# Substitutions in a minibinder directed at a bacterial acyl carrier protein

Target, bacterial acyl carrier protein: MTVLNETTIRSALRAFIMESFLFGNTEQAFDDSDSFMENGIVDSTGILELISFIEEQYNIQIDDEELIPENLDSINNLVSFIARKTAKMG

Starting minibinder: PSEEEVREKMYEVRDKVIKVAKENGLPTEEFEKAFSKVFENDEAYEKTLDVIEENADKVGGNKKAKRQFGWEKMALIVYYEKLKRLQQ

Predicted complex (target, then binder):
Amino acid sequence: MTVLNETTIRSALRAFIMESFLFGNTEQAFDDSDSFMENGIVDSTGILELISFIEEQYNIQIDDEELIPENLDSINNLVSFIARKTAKMG
Amino acid sequence: PSEEEVREKMYEVRDKVIKVAKENGLPTEEFEKAFSKVFENDEAYEKTLDVIEENADKVGGNKKAKRQFGWEKMALIVYYEKLKRLQQ
């Protein structure tokens, strides 16, 4: 079992968001602590795609009760959340 | 962002939950009522969150719609906290 590296998770998430929602904006558009909702980075349609990507990429299931800003509203939130979910698997 | 911009974002949440409700055959009056009072006090805000959650439960078998309501509830929480900080 390979332990997932936070840097790798962070890079994969940024790449997905940049490609899927920001269309490859070459300028650094947001910090890892920036709120997706406040900055308009991910909206209600985009979050469904992001959730599906995360569930498939990391082989986890995101429960309805886990749809909270502390888990999902920034890169930092997502990295911490994924680390917690994958640590429980392994 | 200014208070006006944050309030506008909260009204966008209203429009989005109404859209999801319509797509799923749910009445929209509860959302209109709740959001008409959302800025009055914390209790009105909390009731607005409850309305969103109750309607998310009503579409129970439509996981996509339930997650859309869940996201909008999160957005409202984030924007309301921002509004409160700006009013300090």

All structures and effects on binding described here are computed predictions, not measurements.

## The binder's fourth helix

Trial 1 makes W71T/M74A/A75R in helix 4 of the starting design, the first parent. This parent has no reliably predicted position on the target, so none of its residues can be assigned contacts. Our model suggests that W71T/M74A/A75R hinders recognition of the target. The variant also lacks a dependable pose. Losing two large hydrophobic side chains may matter, but the three substitutions cannot be judged separately.

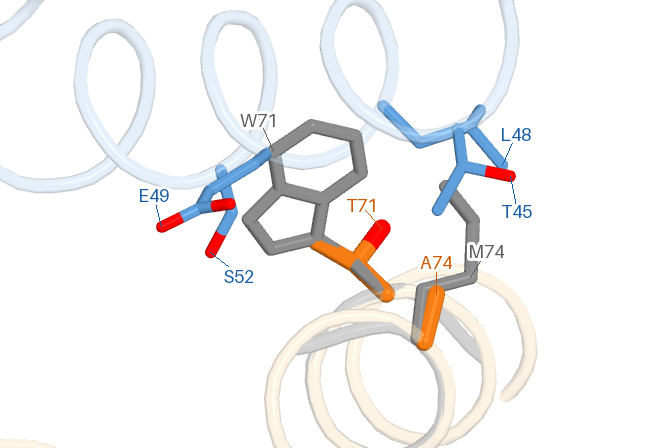
W71T and M74A with target T45, L48, E49 and S52, the old binder laid onto the new pose (old side chains gray, new ones orange, target residues blue). In every panel, a dashed line is a polar contact in that particular model; the discussion ignores those that don't recur across predictions.

Trial 2 removes a small, branched side chain from the same helix. Introduce V78G and what you get is a predicted decline in binding. The placement remains uncertain. Glycine offers no side chain for packing and tends to loosen helices, and either effect could contribute.

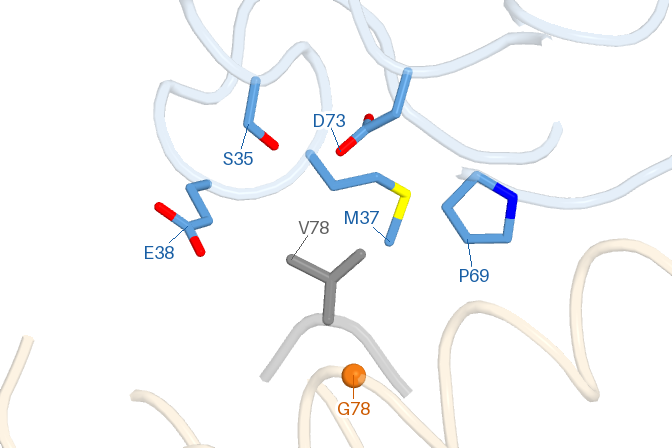
V78G with target S35, M37, E38, P69 and D73.

Trial 3 shortens the binder's E72 by one methylene while keeping its charge. For the E72D variant, we'd expect binding to be weaker than the parent's. No contacts can be trusted here, though aspartate's shorter reach and lower helix propensity are plausible causes.

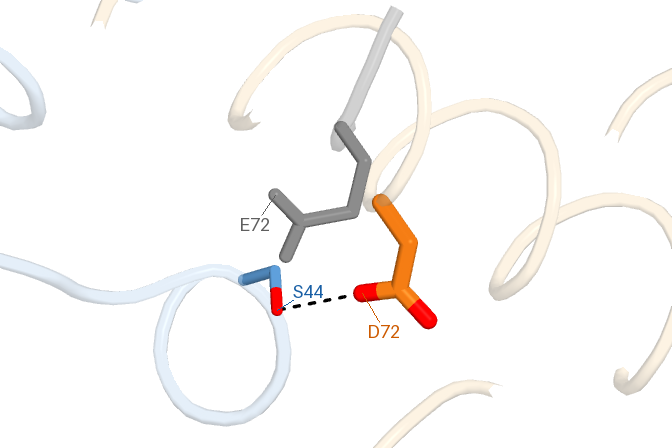
E72D with target S44.

Trial 4, R67I/A75V/V78A, replaces a positive charge with a hydrocarbon and moves a valine about one turn along the helix. With these substitutions, the binder is predicted to grip the target about the same. Its pose is still unresolved, and the parent is kept. The substitutions may each matter little or may offset one another.

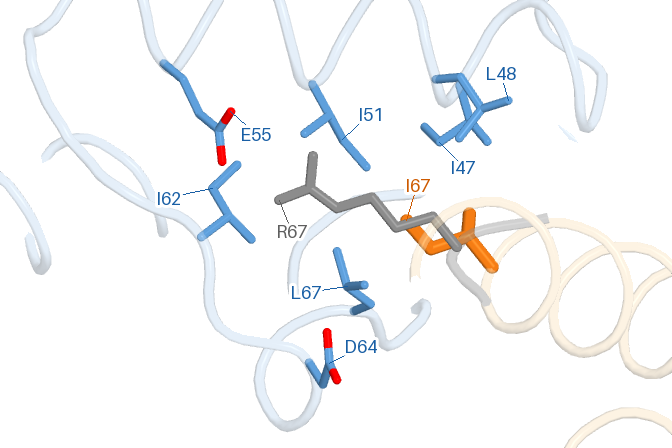
R67I with target I47, L48, I51, E55, I62, D64 and L67.

Trial 5 returns to the binder's V78 with proline. Our model suggests that V78P impairs recognition of the target. Again no clear pose emerges. Proline and glycine both disfavor helices, whereas alanine, present in the neutral trial 4, does not, which hints that this position needs a regular helical backbone.

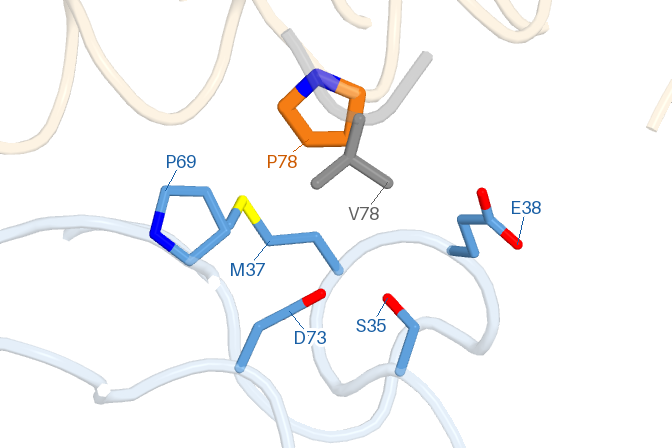
V78P with target S35, M37, E38, P69 and D73.

Trial 6 exchanges two binder lysines for hydrophobic residues and an alanine for serine. Introduce K64L/K66F/A75S and the predicted result is a decline in binding. The added nonpolar surface does not settle the binder on the target. Removing positive charge opposite an acidic protein could be costly, although no substitution is tested alone.

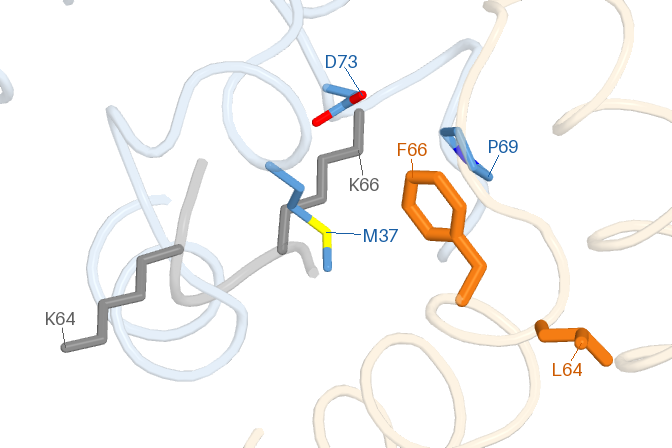
K66F and K64L with target M37, P69 and D73, the old binder laid onto the new pose.

Trial 7 replaces the binder's K63, near the start of helix 4, with an aromatic residue. For the K63F variant, we'd expect weaker binding than the parent's. With both designs uncertainly placed, contacts offer no explanation.

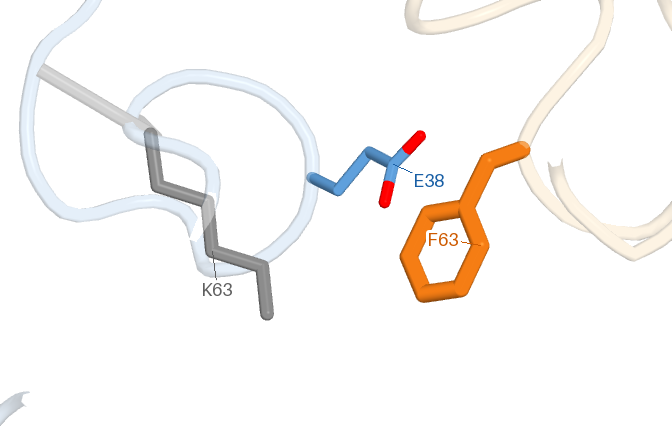
K63F with target E38, the old binder laid onto the new pose.

Trial 8 removes the hydroxyl from Y79, later in the same helix and likewise without assignable contacts. With Y79F, the binder is predicted to grip the target better. A well-defined pose now appears, with F79 resting against target M37 and E38. A wholly nonpolar ring probably suits the methionine and the aliphatic part of the glutamate, with no hydroxyl to strip of water. This variant becomes the parent.

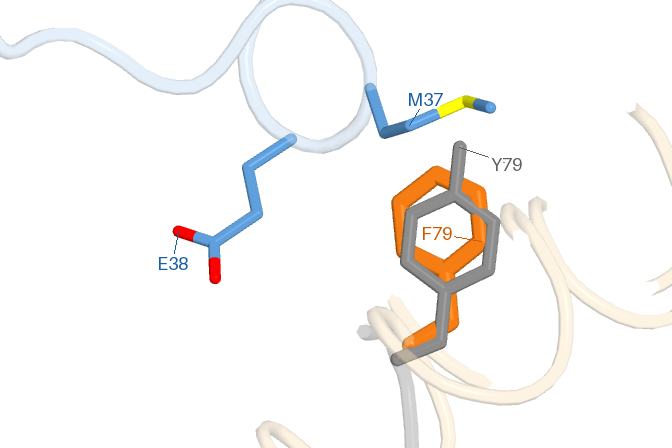
Y79F with target M37 and E38.

## Polar side chains around the contact surface

Trial 9 makes K64L/K66I/R85A. In the parent, K64 lies against target L48, K66 packs against target D64 and forms a salt bridge with it, and R85 has no consistent partner. Our model suggests that K64L/K66I/R85A greatly hinders recognition of the target. The defined pose disappears. Isoleucine cannot replace the ion pair with target D64, a likely contributor, but three positive charges are removed together and the loss cannot be assigned to one.

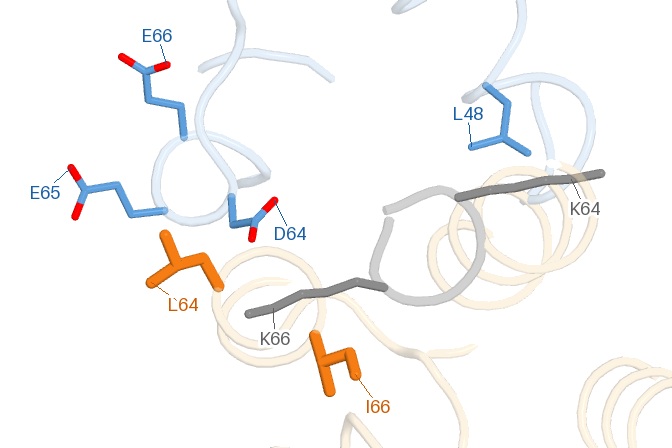
K66I and K64L with target L48, D64, E65 and E66, the variant laid onto the earlier design's pose.

Trial 10 places leucine at the binder's K82, which only grazes target E38. Introduce K82L and what you get is a steep predicted decline in binding. The variant can no longer be placed reliably. So light a contact does not explain so large an effect, although this particular parent may depend on the lysine's attraction to the glutamate.

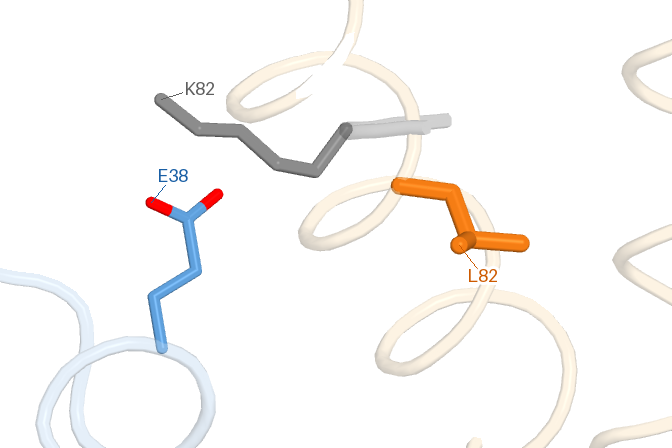
K82L with target E38, the variant laid onto the earlier design's pose.

Trial 11 moves to helix 1, where the binder's K16 brushes target D43 and S44, and substitutes isoleucine. For the K16I variant, we'd expect binding to be weaker than the parent's. Its pose is uncertain. An aspartate and a serine presumably favor a long, charged hydrogen-bond donor over a branched hydrocarbon.

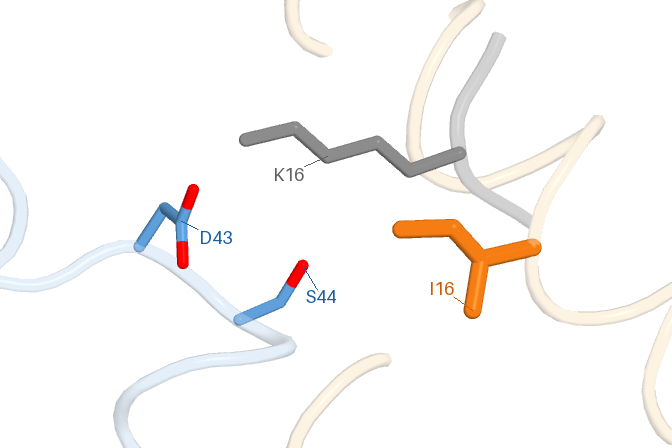
K16I with target D43 and S44.

Trial 12 makes K16I/Q68R/E72R. Besides K16's light contact, the parent has Q68 against target L48, while E72 both packs against target S44 and hydrogen-bonds to it. With K16I/Q68R/E72R, the binder is predicted to grip the target far worse. No dependable pose remains. The drop exceeds that for K16I alone, implicating one or both arginines, which may crowd the site or disrupt the bond to the serine. Adding positive charge is evidently not enough, even against an acidic target.

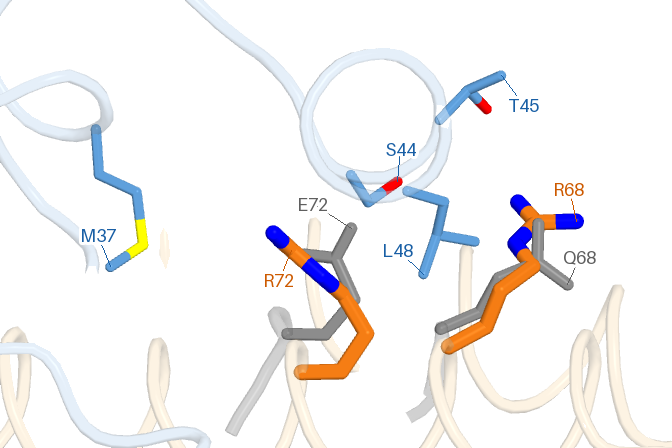
E72R and Q68R with target M37, S44, T45 and L48.

## The hydrophobic surface around target L48, M37 and L67

Trial 13 puts phenylalanine in place of the binder's K64, which leans on target L48. Our model suggests that K64F hinders recognition of the target. The pose becomes unreliable. Although a ring might seem a good partner for leucine, lysine may fit better by offering its hydrocarbon stem while leaving its charged tip in water.

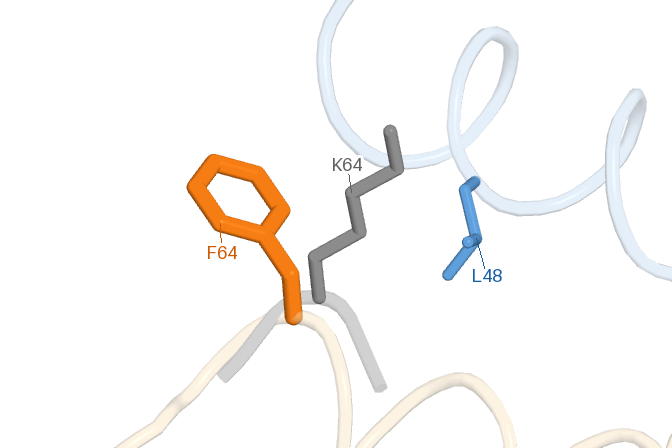
K64F with target L48.

Trial 14 tests methionine, which is flexible and unbranched like lysine, at the same contact between binder K64 and target L48. Introduce K64M and the model predicts a decline in binding. This variant also has no settled placement. Every replacement tried at position 64 is uncharged and appears in a variant predicted to be weaker, suggesting that lysine's charge matters more than its shape.

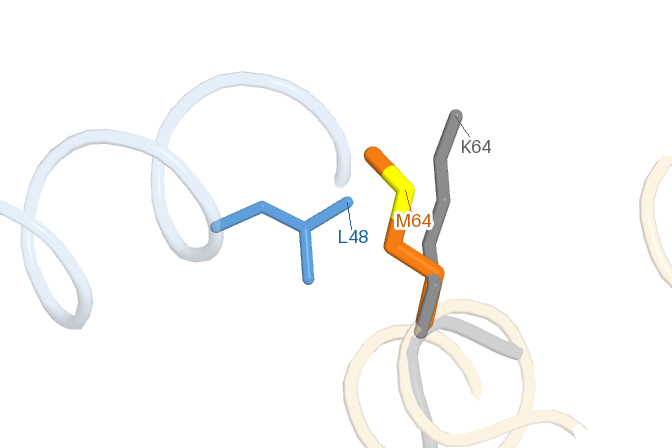
K64M with target L48, the variant laid onto the earlier design's pose.

Trial 15 substitutes arginine for the binder's M74, which nestles among target M37, L67, I68 and P69. For the M74R variant, we'd expect binding to fall below the parent's. The model loses confidence in the pose. These neighbors are all nonpolar, so a guanidinium group would probably be buried without a compensating partner.

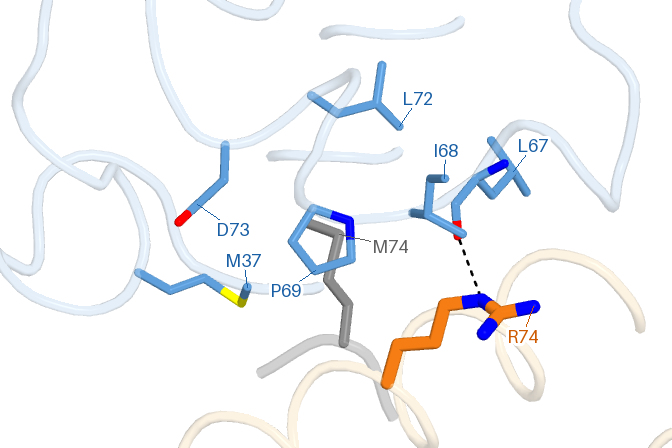
M74R with target M37, L67, I68, P69, L72 and D73.

Trial 16 puts isoleucine at G70, a glycine within helix 4 that makes only marginal contact with target L67. With G70I, the binder is predicted to grip the target far better. I70 packs against target D64 and L67, probably filling space that glycine leaves empty, and it may also steady the helix.

The surrounding contacts shift as well. Binder K16 gains a hydrogen bond to target T45, Q68 gains one to target S44, and W71 now reaches target L67. Packing is lost between binder K64 and target L48, binder W71 and target D43, and binder E72 and target S44. The variant becomes the parent.

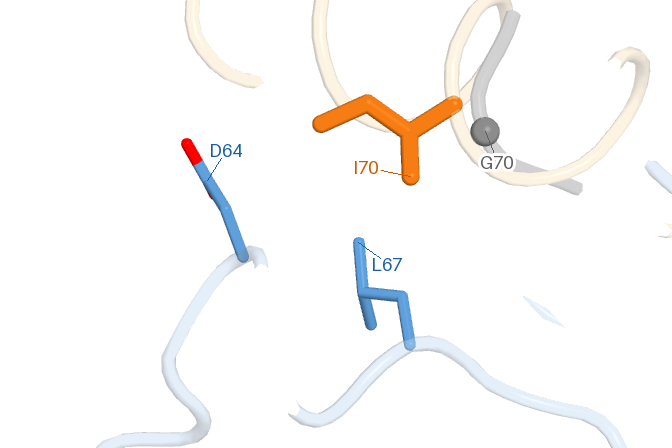
G70I with target D64 and L67.

Trial 17 makes T28K/W71V/K82L. T28, in helix 2, has no lasting contact with the target. W71 spreads across target M37, S44, I47, L67, I68, P69 and L72, and K82 now packs against target E38 and forms a salt bridge with it. Our model suggests that T28K/W71V/K82L greatly enhances recognition of the target, and all three substitutions are kept.

K28 likewise has no steady partner, V71 sits against target S44, I47 and L48, and L82 retains the packing against target E38 without the salt bridge. Binder M74 gains contact with target M37, and K66 with target D64. The hydrogen bond from K16 moves from target T45 to S44, while R67 loses its packing against target L48 and Q68 its bond to target S44.

The smaller valine may let the helix seat more closely, leaving room for M74, but no variant isolates its effect. K82L, strongly unfavorable alone in trial 10, is at least tolerated here, so its effect appears to depend on the surrounding sequence.

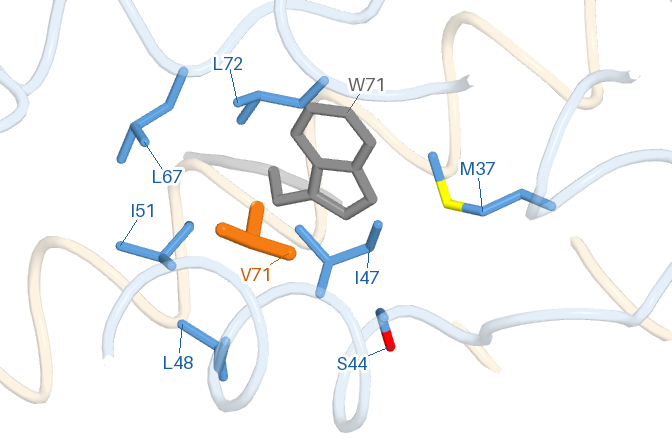
W71V with target M37, S44, I47, L48, I51, L67 and L72.

## The interface as a whole

The best design is the variant from trial 17, which carries T28K/G70I/W71V/Y79F/K82L. It has a confidently modelled interface and is predicted to bind far better than the starting design.

Final minibinder: PSEEEVREKMYEVRDKVIKVAKENGLPKEEFEKAFSKVFENDEAYEKTLDVIEENADKVGGNKKAKRQFIVEKMALIVFYELLKRLQQ

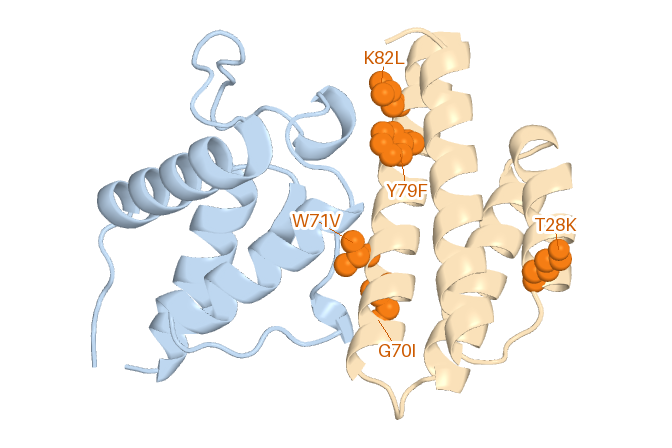
The final complex, with the target pale blue, the binder pale orange and the side chains that differ from the start as orange spheres.

The predictions favor a hydrophobic stripe along helix 4 of the binder. I70 covers target D64 and L67, V71 meets target S44, I47 and L48, and M74 lies among target M37, I47, I68, P69 and L72. Further along, V78 contacts target M37, E38 and P69, F79 target M37, and L82 target E38. The clearest evidence, from single substitutions, supports isoleucine over glycine at 70, phenylalanine over tyrosine at 79 and methionine over arginine at 74. Valine at 71 and leucine at 82 are supported only as part of a combination.

Around this stripe, the predictions favor charged side chains matched to specific partners. Binder K66 forms a salt bridge with target D64, and R85 with target E38. R67 pairs with target E55 and D64 and hydrogen-bonds to the backbone of target I62, while K16 and E72 both hydrogen-bond to target S44. Apart from K16 and E72, these positions are varied only in combinations, so their individual importance is less certain.

The predictions disfavor glycine or proline at binder position 78, arginine at 74, aspartate at 72, the pair of arginines at 68 and 72, and hydrophobic replacements for the lysines at 16, 63 and 64. What they favor overall is a regular helix with nonpolar side chains sized to the target's hydrophobic patch, bordered by charges that reach its acidic and polar rim.